Reading the interface of a minibinder for a universal stress protein

A tryptophan, with its broad ring and hydrogen-bonding nitrogen, marks a helix at one side of our site, near an exposed strand and hydrophobic loops. The target is a universal stress protein from Actinomycetota, and the binder has 92 residues. All structures and binding effects described here come from computer prediction, not laboratory experiment.

Target sequence: MTTADLGPVLFAYDGSELAKEAIGEAGRQLAPGRDALVLTVWRPFVVGFVPAGEREFDAAASDQVREAAEETAAQGATLAGTAGFRAQSIAVDAAPTWKGIRDVADDREASLIVLGSHGKSGLTGAFVASVASTLAAHARRSVLIVHKRV

Starting binder: MLVLDITFIGAEGQETKNRIRVKKKNEIKTLFEMIIGLESLAEDNNSKKLKKETEKFKKEVPKYLETKDAIRKALQIFEKFGYIKATMREVN

The two are predicted to dock like this:
């Protein structure tokens, strides 16, 4: 089996600096030219996904949250392209976040899931539990968890 | 109509401010999405304390006279666990 036969690298991407670092690290660690799928998991009413920047919107306007998630994923795909991947983006409405990532990885037959050890969301002042550690406990595919450097 | 001014607090302390308008017809849907959000955060963060508090809240929901009061309580739970700072006001 060659790398051309492997399923895509799935990046779980929320626009955080650590998610960007995770894409960069995967680019340094993996062979160039791999297919990549950059995934942003979202929910309506901004409780699960927080759009970048300060915003004002109607709680029933799930299209606005979806579009922001699509924009975030597309920005991640551009970054993955600069890191050497052939990248596409996808935004998915799911909860909990770890299950959304796992389900997409299974549906798309990802060869590797890549994410930062934490994202934008979390308990204030704590790195105890995160989407990454919960996903690693339940995933049936290889997971690369990238920790903050320096 | 409810206006929610929410500051989301990220894992590294980063803040993102949003204003969310909740029309009366959307209050019930918003409440359910907030409950899903609490459940998702509890599971994603493996928080037994948040899970227990969320289940208690879910049992209390039918006892509220107005949906906005349940929404206020949901916001308070998000605040208690450090995910947001929020204010809620009603406008005509």
């Amino acid at each position: 089996m060659t790398t051309a036969d492997l399923g895509p690298v799935l990046f779980a991407y929320d626009g955080s600096e650590l998610a960007k670092e995770a894409i960069g690290e995967a680019g340094r660690q993996l062979a160039p030219g791999r297919d990549a799928l950059v995934l942003t998991v979202w929910r309506p009413f901004v409780v699960g996904f927080v759009p970048a920047g300060e915003r004002e919107f109607d709680a029933a306007a799930s299209d606005q949250v979806r579009e922001a998630a699509e924009e975030t994923a597309a920005q991640g795909a551009t970054l993955a392209g600069t890191a050497g991947f052939r990248a596409q983006s996808i935004a998915v409405d799911a909860a909990p976040t770890w299950k959304g990532i796992r389900d997409v990885a299974d549906d798309r037959e990802a060869s590797l899931i890549v994410l930062g050890s934490h994202g934008k969301s979390g308990l204030t002042g704590a790195f105890v539990a995160s989407v990454a550690s919960t996903l690693a406990a339940h995933a049936r595919r290889s997971v690369l968890i990238v920790h903050k450097r320096v | 109509m409810l206006v929610l001014d929410i500051t989301f607090i990220g894992a590294e302390g980063q803040e993102t401010k949003n204003r969310i308008r909740v029309k009366k017809k959307n209050e019930i849907k918003t409440l359910f999405e907030m409950i899903i959000g609490l459940e998702s955060l509890a599971e994603d963060n493996n928080s037994k304390k948040l899970k227990k508090e969320t289940e208690k809240f879910k049992k209390e929901v039918p006892k509220y006279l107005e949906t906005k009061d349940a929404i206020r309580k949901a916001l308070q739970i998000f605040e208690k666990f450090g995910y947001i700072k929020a204010t809620m006001r009603e406008v005509n």

The binder's second strand pairs with the target's Arg55 to Ala59, while its first helix reaches the target's tryptophan, Trp98. Each design modifies the template, meaning the best binder so far. Replaced residues belong to the binder, and the partners they touch belong to the target.

We begin with G10Y and D44I. Gly10, in the first strand, grazes Lys120. Asp44, in the first helix, touches Pro96 and Val131 and hydrogen-bonds with Thr97, Trp98, Val131 and Thr134. Predicted affinity after these replacements is sharply reduced. No reliable complex emerges. Isoleucine cannot supply aspartate's side-chain hydrogen bonds, though tyrosine's bulk may also interfere.

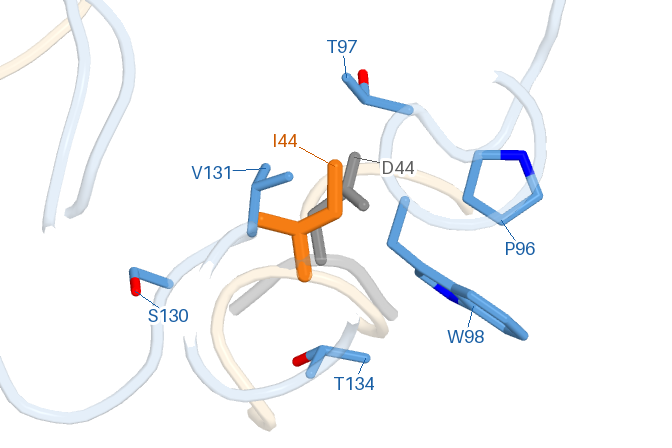
D44I overlaid on the template's pose near Thr97, Trp98 and Thr134, with the old side chain gray, the new one orange and target residues blue. Dashes in these pictures mark polar contacts in a single prediction; the text counts only contacts that most of the models share.

Next, D44E alters the same aspartate, and F81Y changes a third-helix residue that brushes Leu123. Under this pair, computed affinity goes down. Glu44 only skims Ser130 and Val131, and Tyr81 has no lasting partner. Since the charge is preserved, the lost hydrogen bonds suggest that length matters at position 44.

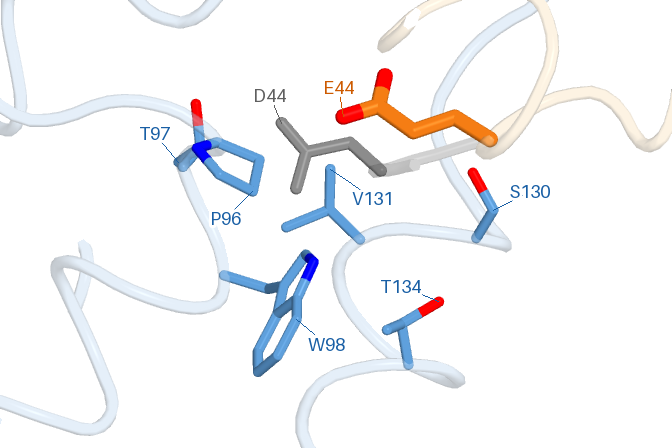
D44E beside the target's Thr97, Trp98, Ser130 and Val131.

N18Q changes a second-strand residue lying against Phe57, and M34L a first-helix residue without steady target contact. Binding-wise, the variant is predicted to be about unchanged, so the template stays. Gln18 still meets Phe57 and Leu34 finds no partner, as suits conservative replacements.

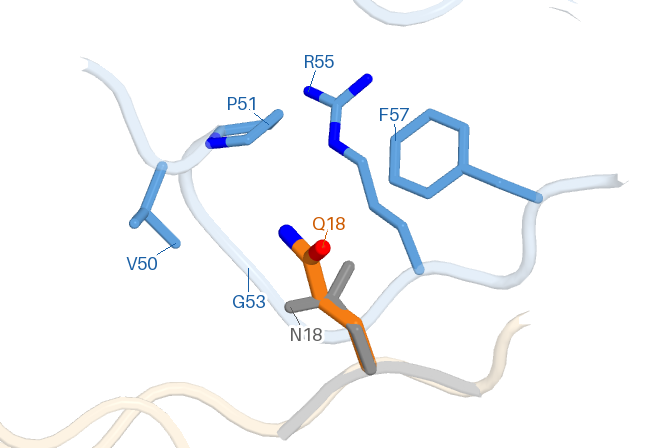
N18Q near the target's Pro51, Arg55 and Phe57.

Now consider R21E and L41I. Arg21, in the second strand, makes a salt bridge to Glu56 and backbone hydrogen bonds to Phe57 and Ala59. Leu41, in the first helix, grazes Ser121. In silico, affinity declines steeply relative to the template. The binder has no dependable placement. A glutamate facing the acidic Glu56 and Asp58 plausibly causes repulsion, although isoleucine may contribute.

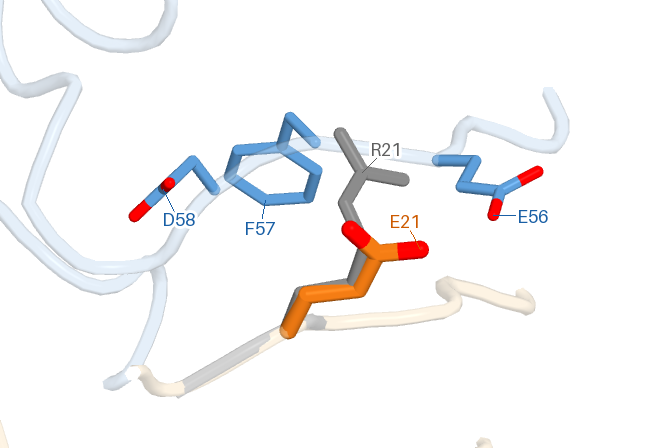
R21E overlaid on the template's pose near Glu56 and Asp58.

N26E replaces a loop residue resting on Ala60, and K48P a second-helix residue with no regular partner. This variant probably binds much less strongly. Its pose is uncertain. Proline could disrupt the helix, or glutamate could be repelled by the target's Asp58.

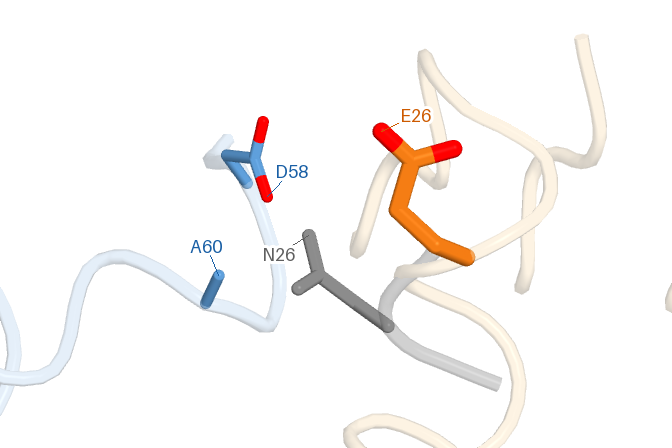
N26E overlaid on the template's pose near Asp58 and Ala60.

Another design combines N18Q with R19K. Asn18 touches Phe57, while Arg19 leans on Glu56 and pairs its backbone with Arg55 and Phe57. Following these replacements, modelled binding is enhanced, and this becomes the template. Gln18 now hydrogen-bonds to the backbone of Pro51, and Lys19 keeps the pairing with Arg55. Glutamine's reach may help, but N18Q brought no gain alongside M34L, so we cannot credit it alone.

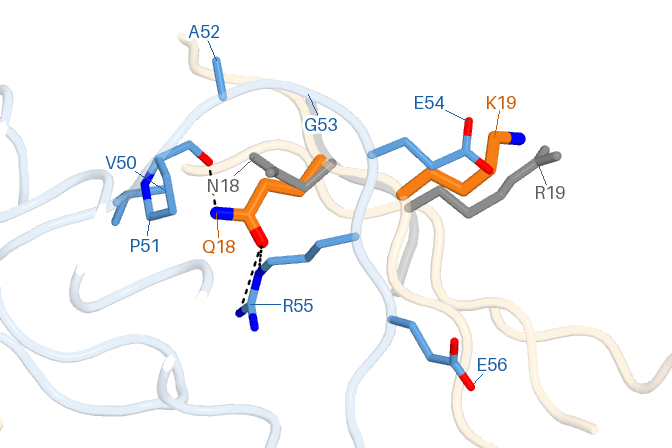
N18Q and R19K along the target's Pro51, Arg55 and Glu56.

Take E12R with E33S. Glu12, in a loop, hydrogen-bonds to His118 and forms a salt bridge with Lys148. Glu33, in the first helix, forms one with Arg43. Expected affinity after these replacements is greatly reduced. No trustworthy pose is found, perhaps because both acids facing basic target residues are gone.

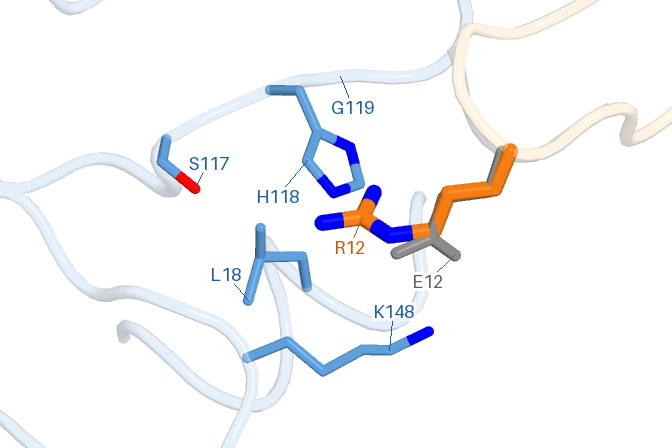
E12R overlaid on the template's pose near His118 and Lys148.

T30F and L41K alter first-helix residues that lack steady contacts in this template. Under them, predicted affinity goes down. Phe30 settles against Phe45 and Phe57, and Lys41 brushes Val46, but the binder's Glu12 loses its salt bridge to Lys148. The added ring may shift the binder at a cost elsewhere.

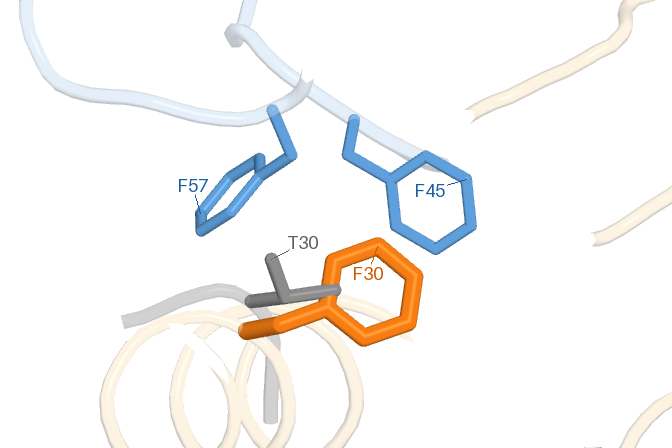
T30F beside the target's Phe45 and Phe57.

We turn to N45D and Y83D. Asn45, in the first helix, lightly touches Ala129 and Ser130, and Tyr83, in a loop, lies on Gly122 and Leu123. Binding-wise, the variant is predicted to be severely impaired. Its placement is unresolved. Both aspartates bring charge to uncharged surfaces, and one removes a ring that probably shields Leu123.

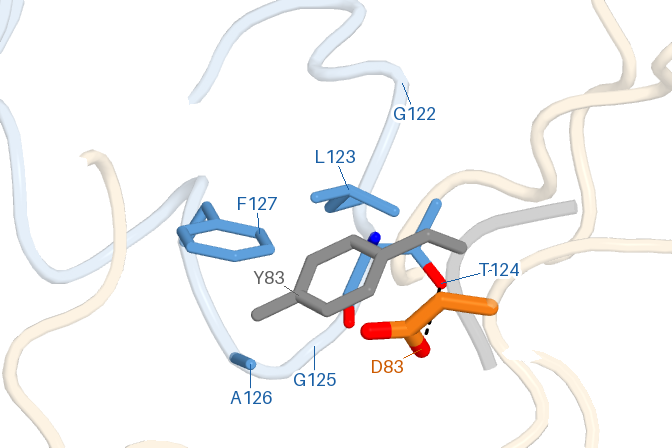
Y83D near the target's Gly122 and Leu123.

Q18K replaces the glutamine bonded to Pro51's backbone, and K29G a first-helix residue without a lasting partner. In silico, affinity falls far below the template's. There is no reliable pose to inspect. Lysine may suit a position near the target's Arg55 poorly, and glycine tends to destabilize helices.

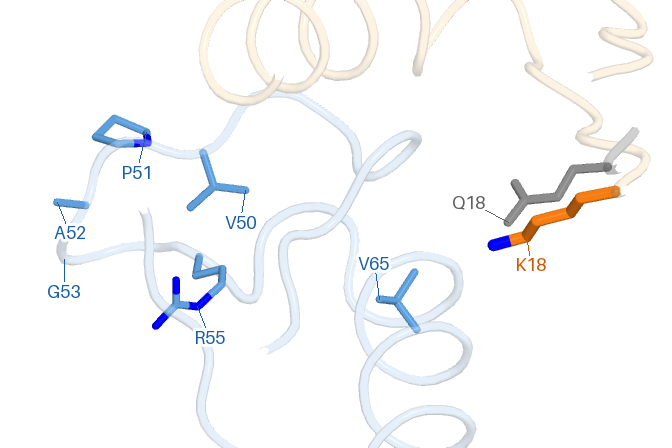
Q18K near the target's Pro51, Gly53 and Arg55.

Next come N26S and Y83F. Asn26 now grazes Asp58, while Tyr83 covers Gly122 and Leu123. The variant probably binds far less strongly. Ser26 skims Ala60, and Phe83 keeps Leu123 but loses Gly122. Tyrosine's hydroxyl may matter, but these modest contact changes do not explain so large a drop.

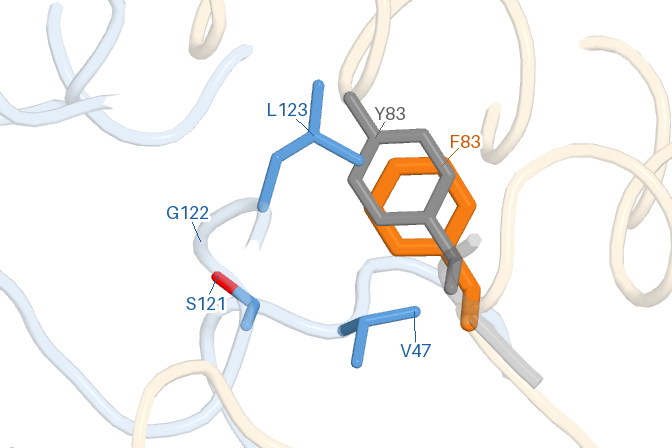
Y83F beside the target's Gly122 and Leu123.

F8M changes a first-strand residue resting on Val50, and K29S revisits the unpartnered Lys29. Following these replacements, computed binding is reduced. Met8 meets Val46 and Val47 instead, and Ser29 brushes Ala60. The binder's Thr16 also leaves Val50, and its Gln18 releases Pro51, suggesting that the ring helps hold this target loop.

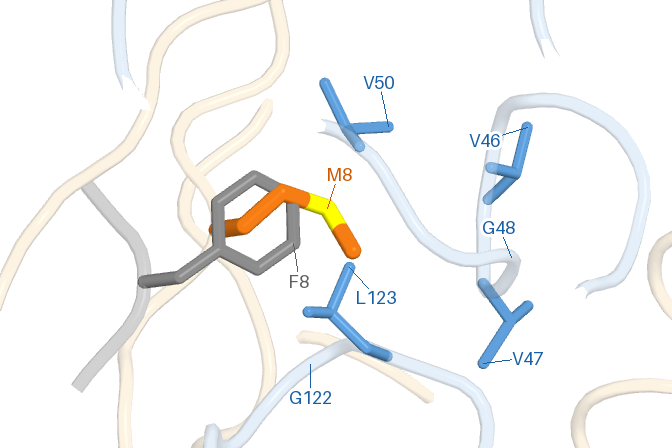
F8M among the target's Val46, Val47 and Val50.

Now take E12Y, K19N and Y83W together. Glu12 engages His118 and Lys148, Lys19 pairs with Arg55's backbone, and Tyr83 touches Gly122 and Leu123. Predicted affinity after these replacements is drastically reduced. No convincing complex forms. Losing the acid at position 12 is one explanation, but asparagine favors strands poorly and tryptophan may crowd the target's loop.

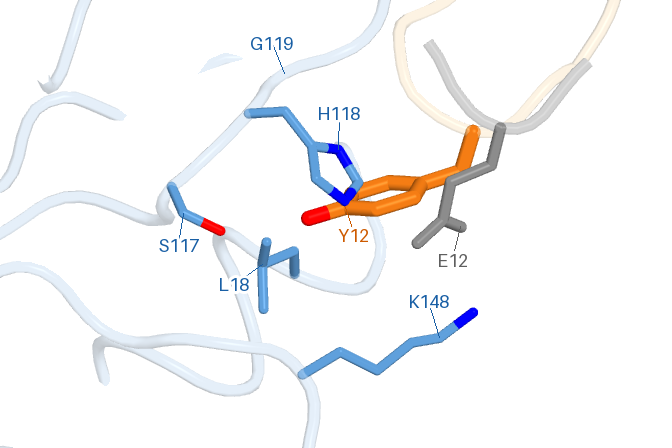
E12Y overlaid on the template's pose near His118 and Lys148.

Consider M34L, L41K and S47D. Met34 contacts Phe45 in this template, while Leu41 and the loop residue Ser47 have no steady partners. Under these replacements, modelled affinity goes up, giving a new template. Leu34 keeps Phe45, Lys41 grazes Val47, and Asp47 stays unpartnered. The binder's Gln18 gains hydrogen bonds to the backbones of Gly53 and Arg55, and its Glu33 reaches Phe45. The benefit may be indirect, and since M34L and L41K appeared earlier without gains, no single replacement earns the credit.

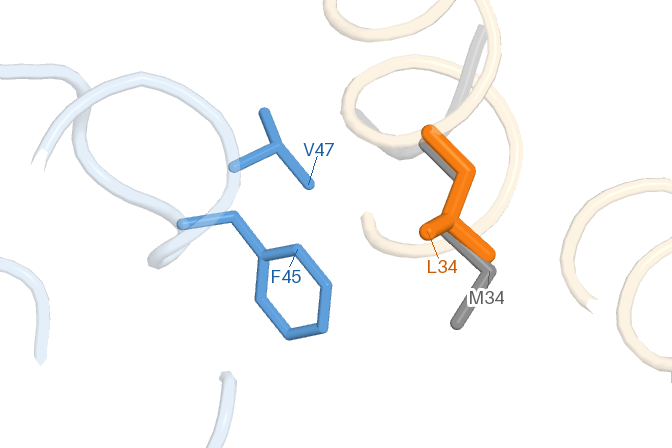
M34L near the target's Phe45 and Val47.

Q18N shortens the residue now bonded to the backbones of Pro51, Gly53 and Arg55, and F32E changes a first-helix residue with no regular contact. Binding-wise, the variant is predicted to be essentially unchanged, and the template is kept. Asn18 retains only the bond to Arg55, and Glu32 has no partner. Glutamine's extra bonds may be dispensable, or Glu32 may offset their loss.

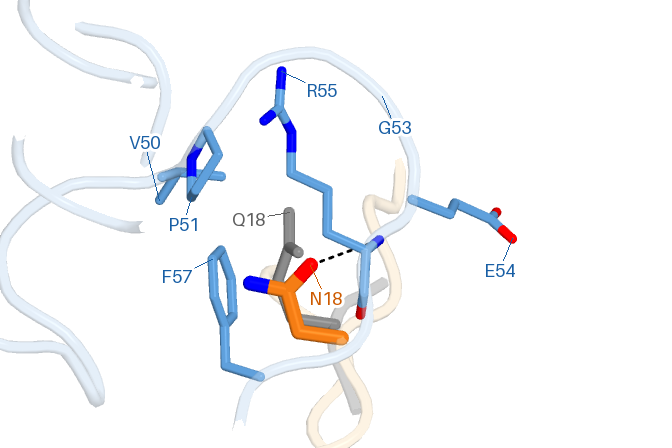
Q18N near the target's Pro51, Gly53 and Arg55.

L4V changes a first-strand residue that brushes Phe45, and F32K replaces the unpartnered Phe32. In silico, affinity improves over the template, and both replacements are kept. Neither new side chain holds a target contact, so contacts do not explain the gain. Valine's preference for strands and lysine's for exposed helices might help the fold.

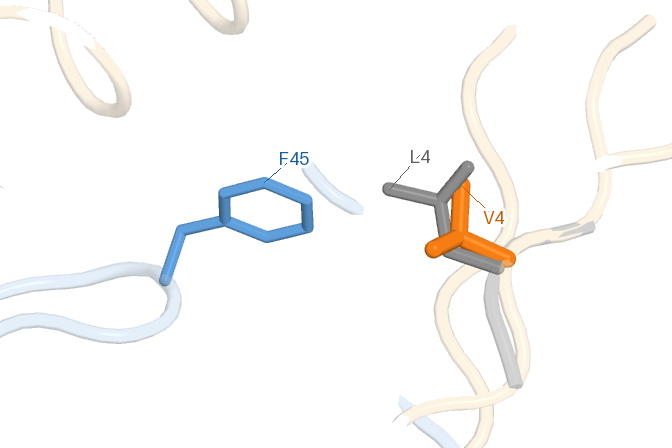
L4V near the target's Phe45.

This design is the best overall, with a confidently modelled interface and far better predicted binding than the start. It carries L4V, N18Q, R19K, F32K, M34L, L41K and S47D.

Final binder: MLVVDITFIGAEGQETKQKIRVKKKNEIKTLKELIIGLESKAEDNNDKKLKKETEKFKKEVPKYLETKDAIRKALQIFEKFGYIKATMREVN

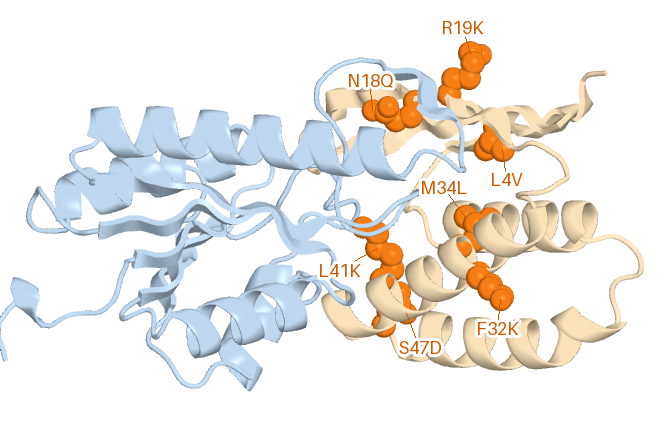
The final complex, with the target pale blue, the binder pale orange and side chains differing from the start as orange spheres.

What does this target want? Because replacements came in groups, each preference is an inference. The predictions favor a binder strand paired with the target's Arg55 to Ala59, with an amide side chain at binder position 18, lysine at 19, and arginine at 21 facing Glu56. They favor a short acid, binder Asp44, at the start of the target helix bearing Thr97 and Trp98, and binder glutamates at 12 and 33 opposite Lys148 and Arg43.

The favored hydrophobic contacts put binder Phe8 on the target's Val46 and Val50, binder Ile20 and Leu34 on Phe45, and binder Tyr83 on Leu123. The predictions argue against reversing charges at the salt bridges, lengthening or removing the binder's Asp44, replacing its Tyr83 or Asn26, adding bulk at position 30, and putting proline or glycine in its helices.